# Substitutions in a minibinder against a Gcp-like domain

## The starting design

The starting design was a helical minibinder of 94 residues, modelled against a Gcp-like domain-containing protein from the Microgenomates group. All structures and binding effects described here were computed predictions, and none was measured.

Target sequence: MRNYLLDIDTSNSKKTIVRIVERGKEKIRFEKENTYSSQIVLPLIDKALKTENLTMSEISEIHVNPGPGSFTGLRVGIAIVNVLGWLWHIKVNGTFKPVYPHYE

Starting binder: DDAIIKKAIKQVKKIIKLLKSGKIDKALDEAEKALEEIKKVKDPKTIKTLKGILIILLFILSGFRDEAKVDKALKEVKKNPDKSKDIEDSLLNN

Computed backbone of the complex, before any changes:
Amino acid sequence: MRNYLLDIDTSNSKKTIVRIVERGKEKIRFEKENTYSSQIVLPLIDKALKTENLTMSEISEIHVNPGPGSFTGLRVGIAIVNVLGWLWHIKVNGTFKPVYPHYE
Amino acid sequence: DDAIIKKAIKQVKKIIKLLKSGKIDKALDEAEKALEEIKKVKDPKTIKTLKGILIILLFILSGFRDEAKVDKALKEVKKNPDKSKDIEDSLLNN
């Protein structure tokens, strides 16, 4: 049964934030500095799920910050979330349609 | 269809090269194009292989840059599409 929201924010060019939310309350939050020389977004999601003993099958919705924010940070985060939404058939920002960024 | 799988593999190989050369916008344009094309596929067998390829795409979009491991992972997904978890684990451990 899907009871959790996965929340991803890459709008800040310097950091990525991943949260798991249950019924409007933050269960866990991880933040990490952005770098393209190291793998950060997907490992951070995996870490959050594993720490809460969850899998993607228990995620009922994905939220991603569509902006405003840095162009590259938003596009990368939204691309990842749109792929995840398709792979697991999960609504992103309330819809099965692609999310588009709102740039600065 | 085998042509669609081959195209998706070629696109992922192109995307990691673009990411490594700092051409982020072009890499993301190609990734969006790949996802839109993959979404149209209806054949369940083809979809299973394409899901594995998209897992690899997630890794490179998230910062994974080891081309040799990506090439190996793409070959393995094409050969054994049911083992996507093993591929995910291999990429995470590096």

The binder sat on the target mainly through its second and third helices. In helix 2, Ile24 and Leu28 lay against the target's Thr72, Arg75 and Val76, while Asp25, Asp29 and Glu32 formed salt bridges with that arginine. Further along, binder Leu35, Ile38 and Lys39 gathered around target Trp86. Helix 3 ran across a hydrophobic stretch from target Leu87 to Ala79 and ended near target Gln39, Ile40 and Leu42.

Each round altered the best binder so far, called the incumbent, and was judged against it.

## Round 1: Ser62 to Tyr and Phe64 to Thr

Binder Ser62, which touched target Leu42 and shared a backbone hydrogen bond with Ile40, became Tyr. Binder Phe64, a loop residue resting on target Gln39, became Thr. The variant was predicted to bind far more loosely than the incumbent and was dropped. It could not be placed reliably on the target. Tyrosine may have crowded the end of helix 3, but the two effects could not be separated.

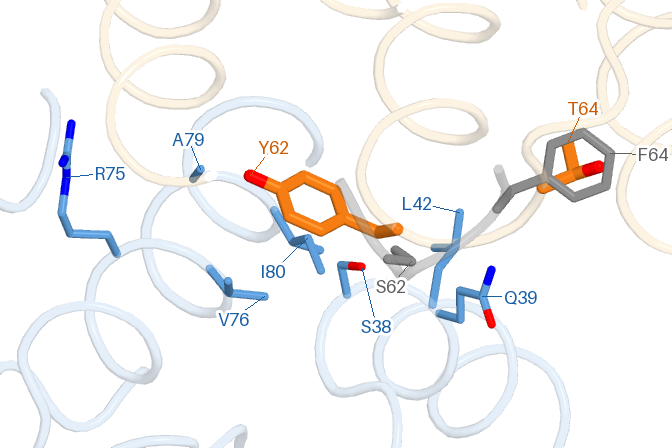
Ser62 to Tyr and Phe64 to Thr near target Gln39, Leu42 and Ile80, with old side chains in gray, new ones in orange and target residues in blue. Throughout, dashed lines are the polar contacts of just the one model drawn; the text counts only contacts that most of the models share.

## Round 2: Ser62 to Ile

Binder Ser62, beside target Ile40 and Leu42, was changed on its own to Ile. Incorporating it reduced predicted affinity, and the starting design stayed. The modelled placement was again uncertain. A branched, nonpolar side chain may have fitted poorly so close to the target's backbone.

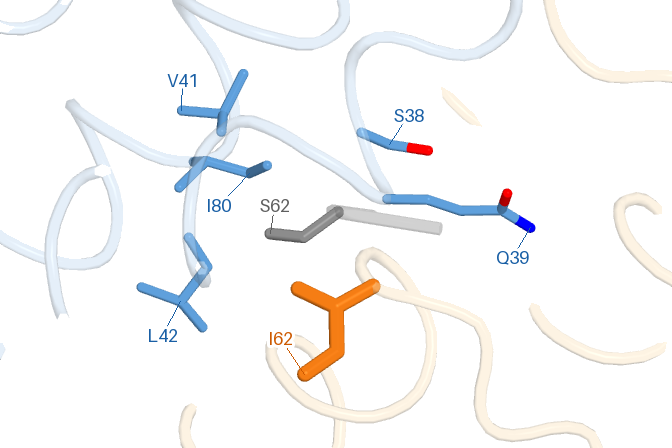
Ser62 to Ile near target Gln39, Val41 and Leu42.

## Round 3: Phe59 to Glu and Leu91 to Glu

Glutamate replaced both binder Phe59, which lay against target Leu42, and Leu91 in helix 5, which grazed target Gln39. With these in place, the binder was expected to bind much worse, and neither was kept. No dependable bound structure emerged. Putting charges where hydrophobic residues had been could have disturbed either the interface or the binder's own fold.

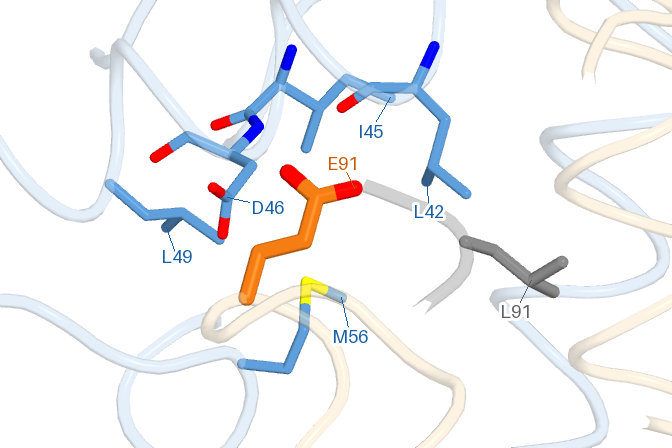
Leu91 to Glu, with the variant laid onto the earlier design's pose, near target Leu42, Ile45 and Asp46.

## Round 4: Lys39 to Met and Leu92 to Phe

Binder Lys39, resting on target Trp86, became Met, and Leu92 in helix 5, which only brushed target Pro43, became Phe. Next to the incumbent, this variant was predicted to bind better, and both substitutions were carried forward.

Met39 kept target Trp86 and also reached Pro98. Phe92 settled against target Leu42 and Asp46 and made a backbone hydrogen bond to target Lys50. Elsewhere, binder Glu36 gained a hydrogen bond to target Tyr100, while binder Leu61 and Phe64 eased away from target Ala79 and Gln39, respectively. Broader nonpolar contact probably helped, though neither substitution could be credited alone.

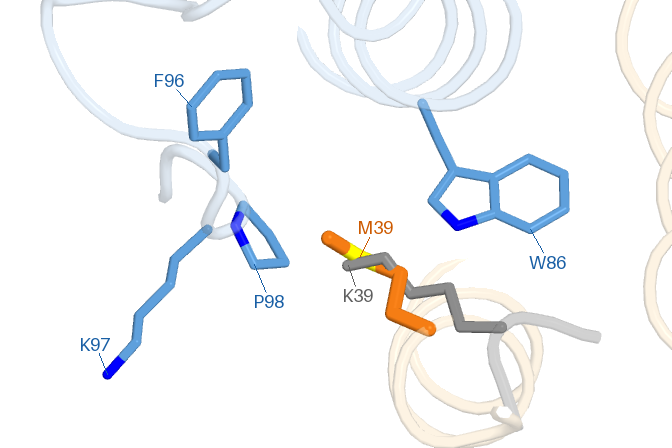
Lys39 to Met near target Trp86, Phe96, Lys97 and Pro98.

## Round 5: Glu32 to Gln

Binder Glu32, salt-bridged to target Arg75, became the similarly shaped but neutral Gln. Predicted binding was on par with the incumbent, so Glu stayed. Gln32 leaned on target Tyr100, binder Leu35 gained contact with target Trp86, and binder Phe92 with target Met56 and Trp88. Either the salt bridge contributed little or the new packing offset its loss.

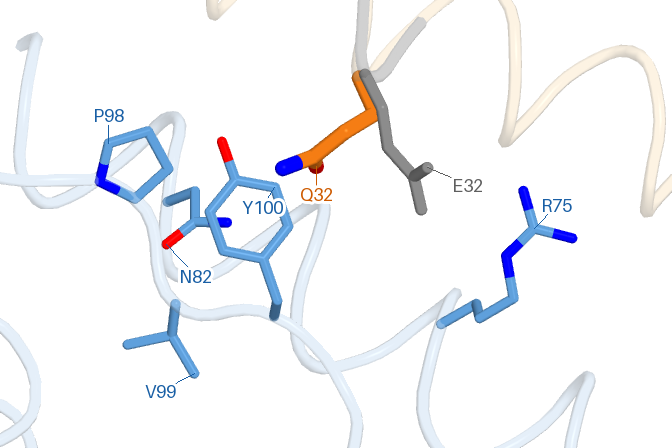
Glu32 to Gln near target Arg75, Asn82 and Tyr100.

## Round 6: Leu58 to Arg

Binder Leu58 in helix 3, nestled among target Leu42, Ile80 and Val83, became Arg. The substitution sharply reduced computed affinity and was rejected. The binder no longer had a trustworthy position, probably because a long, charged side chain was costly to bury in the middle of the hydrophobic patch.

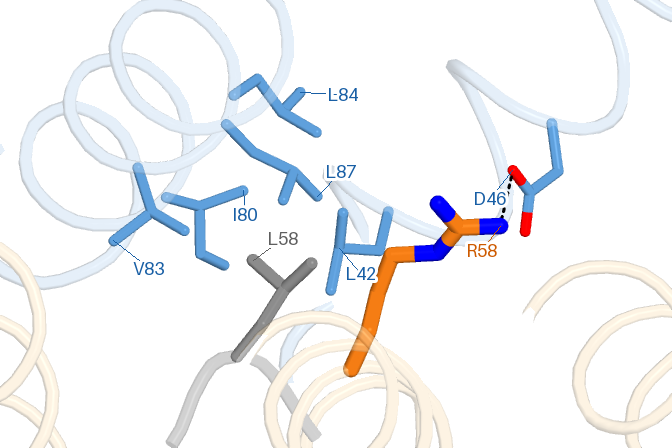
Leu58 to Arg near target Leu42, Ile80, Val83 and Leu84.

## Round 7: Lys51 to Ala

Binder Lys51 in helix 3, lying across target Trp86 and Leu87, was shortened to Ala. With alanine in place, the binder was expected to bind about the same, and the incumbent stood. Ala51 only skimmed those residues, suggesting that the lysine's packing had added little.

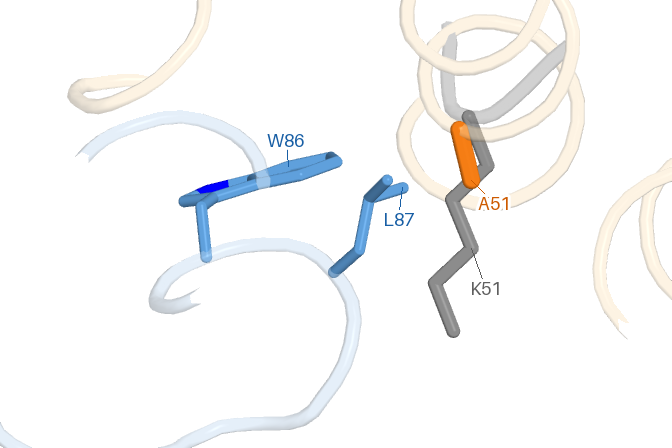
Lys51 to Ala near target Trp86 and Leu87.

## Round 8: Glu88 to Ala

Binder Glu88 in helix 5, which touched and hydrogen-bonded to target Trp88, became Ala. Next to the incumbent, the variant was predicted to bind about equally well and was not adopted. Ala88 made no lasting target contact, and binder Phe92 lost target Asp46. The hydrogen bond seemed dispensable, perhaps because water could replace it.

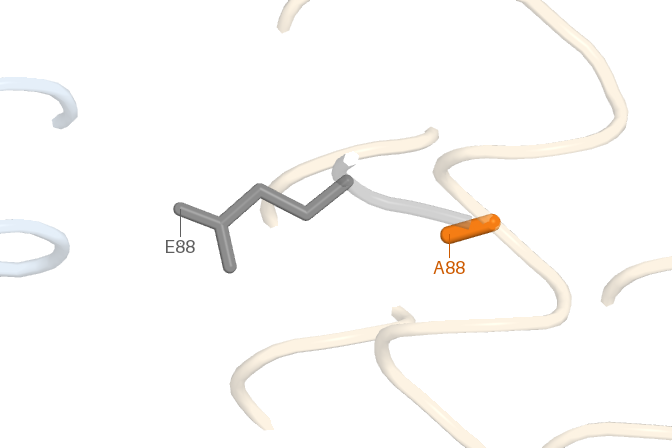
Glu88 to Ala, with the old binder laid onto the new pose and no target residue close enough to draw.

## Round 9: Gly63 to Ile and Phe64 to His

In the loop after helix 3, binder Gly63, which grazed target Gln39, became Ile, and Phe64, by then without a stable target contact, became His. Modelled binding was far looser than the incumbent's, and the pair was discarded.

Ile63 reached target Pro43, His64 stayed unengaged, and binder Phe92 lost target Asp46. These contacts did not explain so large a drop. The loop may have needed a backbone shape that glycine adopts easily, although neither substitution was tested alone.

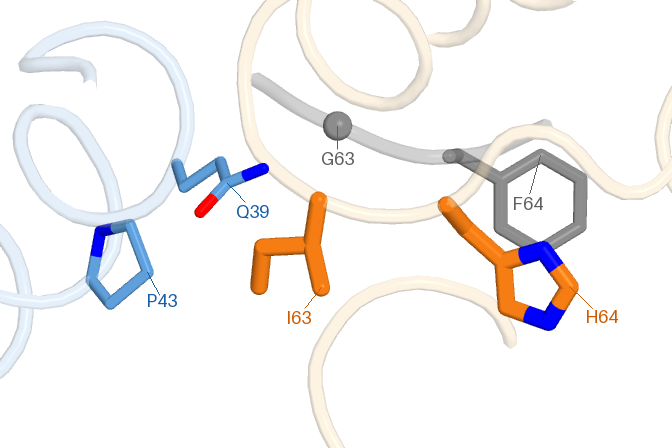
Gly63 to Ile and Phe64 to His near target Gln39 and Pro43.

## Round 10: Asp29 to Gln

Binder Asp29, salt-bridged to target Arg75, became Gln. Incorporating it greatly reduced predicted affinity, so Asp was retained. Gln29 still touched the arginine but could not pair with its charge, and binder Phe92 lost target Asp46. The contrast with round 5 suggested that salt bridges to the same arginine can differ widely in value.

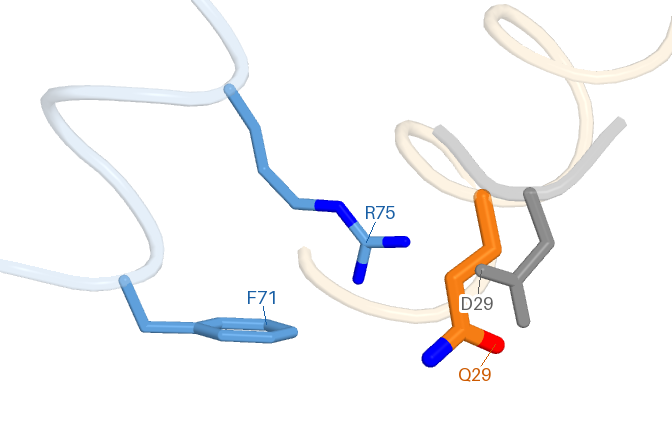
Asp29 to Gln near target Phe71 and Arg75.

## Round 11: Met39 to Tyr and Leu61 to Gly

Binder Met39, against target Trp86 and Pro98, became Tyr. Binder Leu61, in light contact with target Val76, Ala79 and Ile80, became Gly. With both in place, the binder was expected to bind much worse, and the incumbent remained. The bound arrangement was too uncertain to read. Glycine may have destabilized helix 3, the rigid tyrosine ring may have fitted badly, or both.

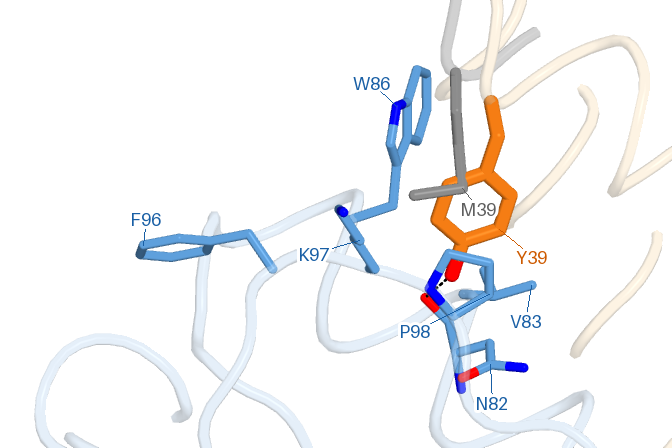
Met39 to Tyr near target Trp86, Phe96 and Pro98.

## Round 12: Ser62 to Asn

Binder Ser62, which in the incumbent simply rested on target Leu42, became Asn. Compared with the incumbent, this variant was predicted to bind better, and it took over.

Asn62 lay against target Gln39 and Leu42, with a backbone-to-backbone hydrogen bond to Gln39 and a hydrogen bond to the backbone of Leu42. Binder Leu61 regained target Ala79 and binder Phe92 picked up target Met56 and Leu84, while binder Leu35 lost target Val83. The compact amide probably had the reach and polarity to satisfy exposed target backbone without crowding it.

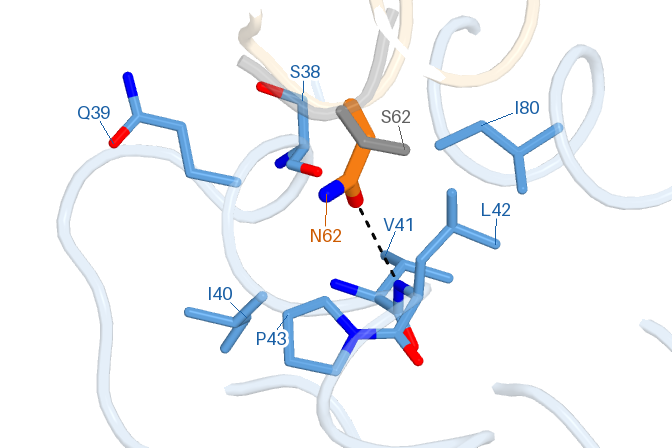
Ser62 to Asn near target Gln39, Ile40 and Leu42.

## Round 13: Asn62 to Arg

Binder Asn62, hydrogen-bonded to the target backbone at Gln39 and Leu42, became Arg. Predicted binding was looser than the incumbent's, and Asn stayed. Arg62 touched target Leu42 and Pro43 without those hydrogen bonds, and binder Leu58 and Leu61 lost target Leu84 and Ala79, respectively. The long side chain may have both given up the polar fit and shifted helix 3.

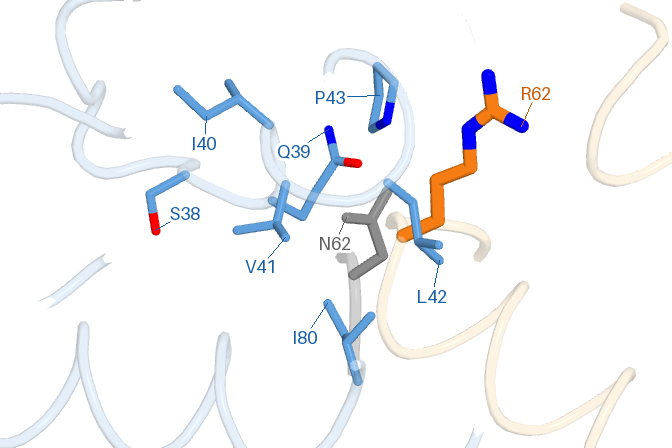
Asn62 to Arg near target Gln39, Leu42 and Pro43.

## Round 14: Glu32 to Leu and Leu50 to Ala

Binder Glu32, paired with target Arg75, became Leu, and binder Leu50, at the fringe of target Trp86, became Ala. Together they cut computed affinity sharply and were not kept.

Leu32 traded the salt bridge for contact with target Pro98 and Tyr100. Ala50 still grazed target Trp86, but binder Ile47 lost its contact with that ring. Position 32 may have needed a polar residue, or shortening Leu50 may have weakened the support for helix 3. The round could not distinguish these explanations.

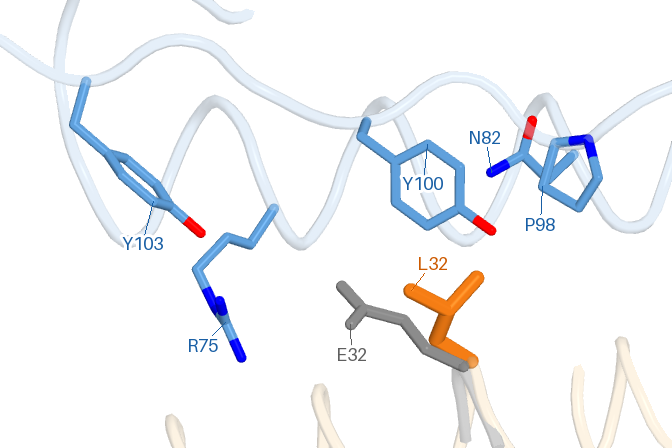
Glu32 to Leu near target Arg75, Pro98 and Tyr100.

## Round 15: Glu32 to Gln

Binder Glu32, still bridged to target Arg75, was again changed to Gln, this time with Asn62 present. With glutamine in place, the binder was expected to bind about the same, leaving the incumbent unchanged. Gln32 hydrogen-bonded to target Asn82 and rested on Tyr100, which plausibly made up for the missing charge pair.

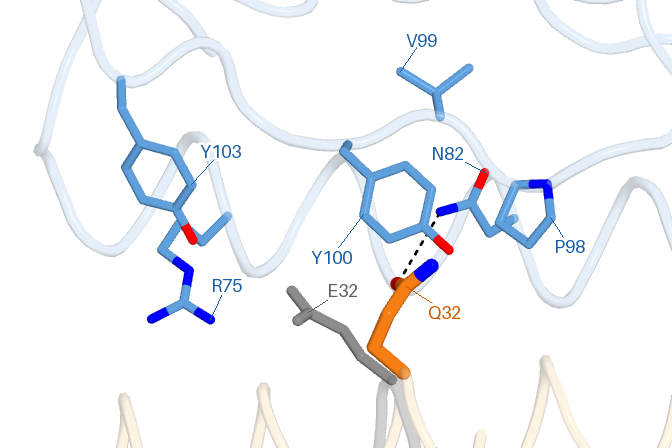
Glu32 to Gln near target Arg75, Asn82, Tyr100 and Tyr103.

## Round 16: Leu61 to Val

Binder Leu61, against target Ala79 and Ile80, became Val. Next to the incumbent, the variant was predicted to bind worse and was dropped.

Val61 met target Val76 instead, and binder Leu58 lost target Leu84. New contacts from binder Leu35, Phe59 and Asn62 to target Val83, Leu42 and Ile80, respectively, apparently did not compensate. Valine is shorter than leucine and less suited to helices, and either property could have mattered.

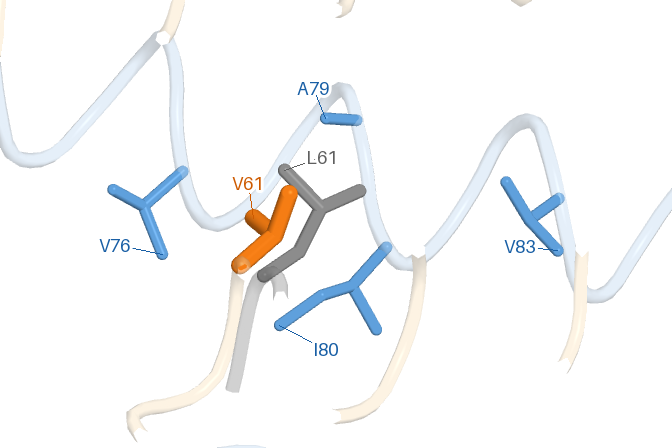
Leu61 to Val near target Val76, Ala79 and Ile80.

## Round 17: Leu54 to Met

Binder Leu54 in helix 3, which touched target Trp86, became Met. Modelled binding was tighter than the incumbent's, and the substitution was carried forward. Met54 held target Trp86 and extended to Val83, while binder Met39 lost a contact with target Lys97. The flexible, unbranched chain probably followed the surface between the valine and the tryptophan more closely.

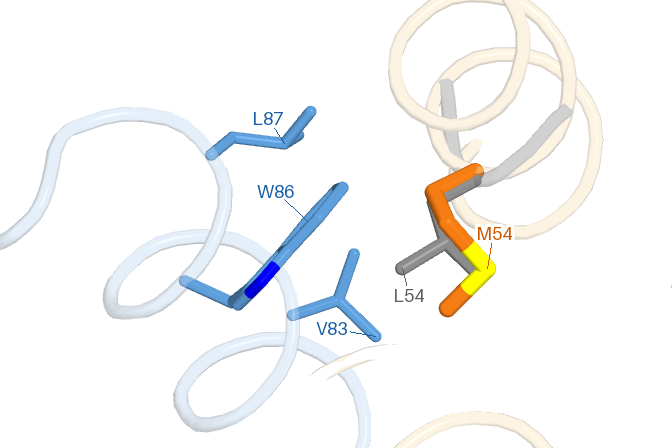
Leu54 to Met near target Val83, Trp86 and Leu87.

## Round 18: Met54 to Ile

Binder Met54, spanning target Val83 and Trp86, became Ile. Incorporating it greatly lowered predicted affinity, so Met stayed. Ile54 kept those neighbors and added target Leu87, and binder Phe92 gained target Trp88, so the contacts did not explain the loss. Branching next to the backbone may have strained the helix or its packing.

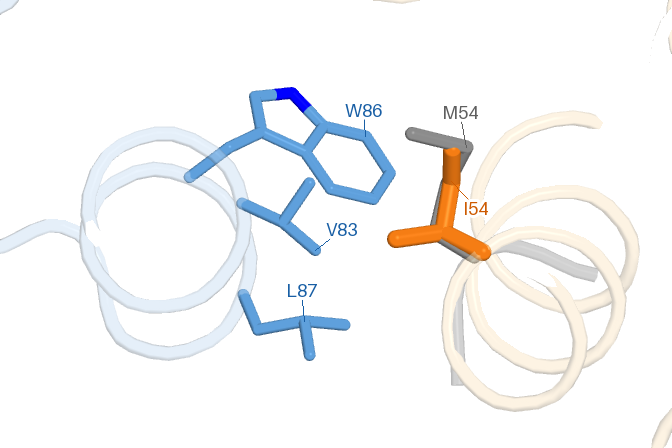
Met54 to Ile near target Val83, Trp86 and Leu87.

## Round 19: Ile38 to Val and Glu88 to Asn

Binder Ile38, against target Trp86, became Val. Binder Glu88, by then only brushing target Leu87 and Trp88, became Asn. Next to the incumbent, the variant was predicted to bind about equally well and was not adopted. Val38 still reached target Trp86 and Asn88 grazed target Trp88, so the interface appeared little changed.

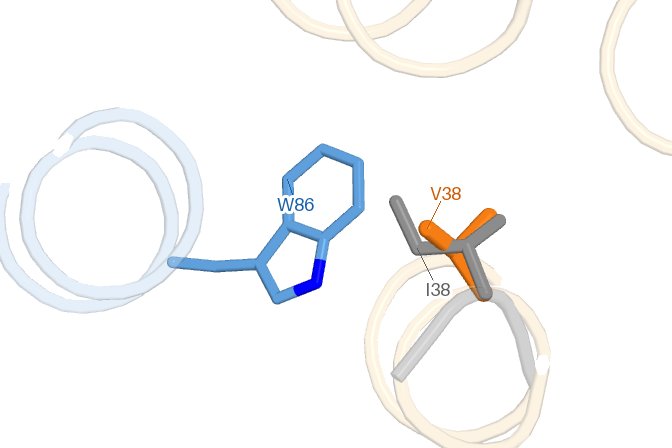
Ile38 to Val beside target Trp86.

## The resulting design

The best design came from round 17 and carried Lys39 to Met, Leu54 to Met, Ser62 to Asn and Leu92 to Phe. It was predicted to bind far better than the starting design, and its interface was modelled with confidence.

Final binder: DDAIIKKAIKQVKKIIKLLKSGKIDKALDEAEKALEEIMKVKDPKTIKTLKGIMIILLFILNGFRDEAKVDKALKEVKKNPDKSKDIEDSLFNN

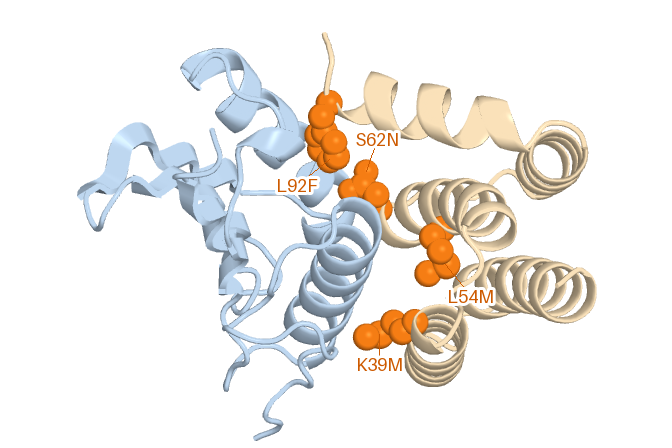
The whole final complex, with the target in pale blue, the binder in pale orange and the side chains that differ from the start as orange spheres.

## What this target wanted from a binder

The predictions favored a well-fitted nonpolar face over the target's Ala79, Ile80, Val83, Leu84, Trp86 and Leu87. The binder supplied it with Met54, Leu58 and Leu61, flanked by Leu35 and Ile38. Shape appeared to matter as well as hydrophobicity, since Ile at 54 and Val at 61 both lowered predicted affinity. Binder Met39 and Phe92, favored as a pair, extended this face toward target Pro98 on one side and target Ile45, Leu49 and Met56 on the other.

Among polar contacts, the predictions favored Asp at binder position 29, facing target Arg75, and a compact hydrogen-bonding residue at 62, where Asn best suited the target backbone at Gln39 and Leu42. Binder Asp25 also paired with the arginine but was never varied. There was more freedom at binder positions 32, 38, 51 and 88, which tolerated Gln, Val, Ala, and Ala or Asn, respectively.

The predictions argued against placing a charge at binder position 58, removing the charge at 29, putting bulky side chains at 62, and branching next to the backbone at 54 or 61. They also disfavored, though only as pairs, glutamates at 59 and 91, Ile63 with His64, Tyr39 with Gly61, and Leu32 with Ala50.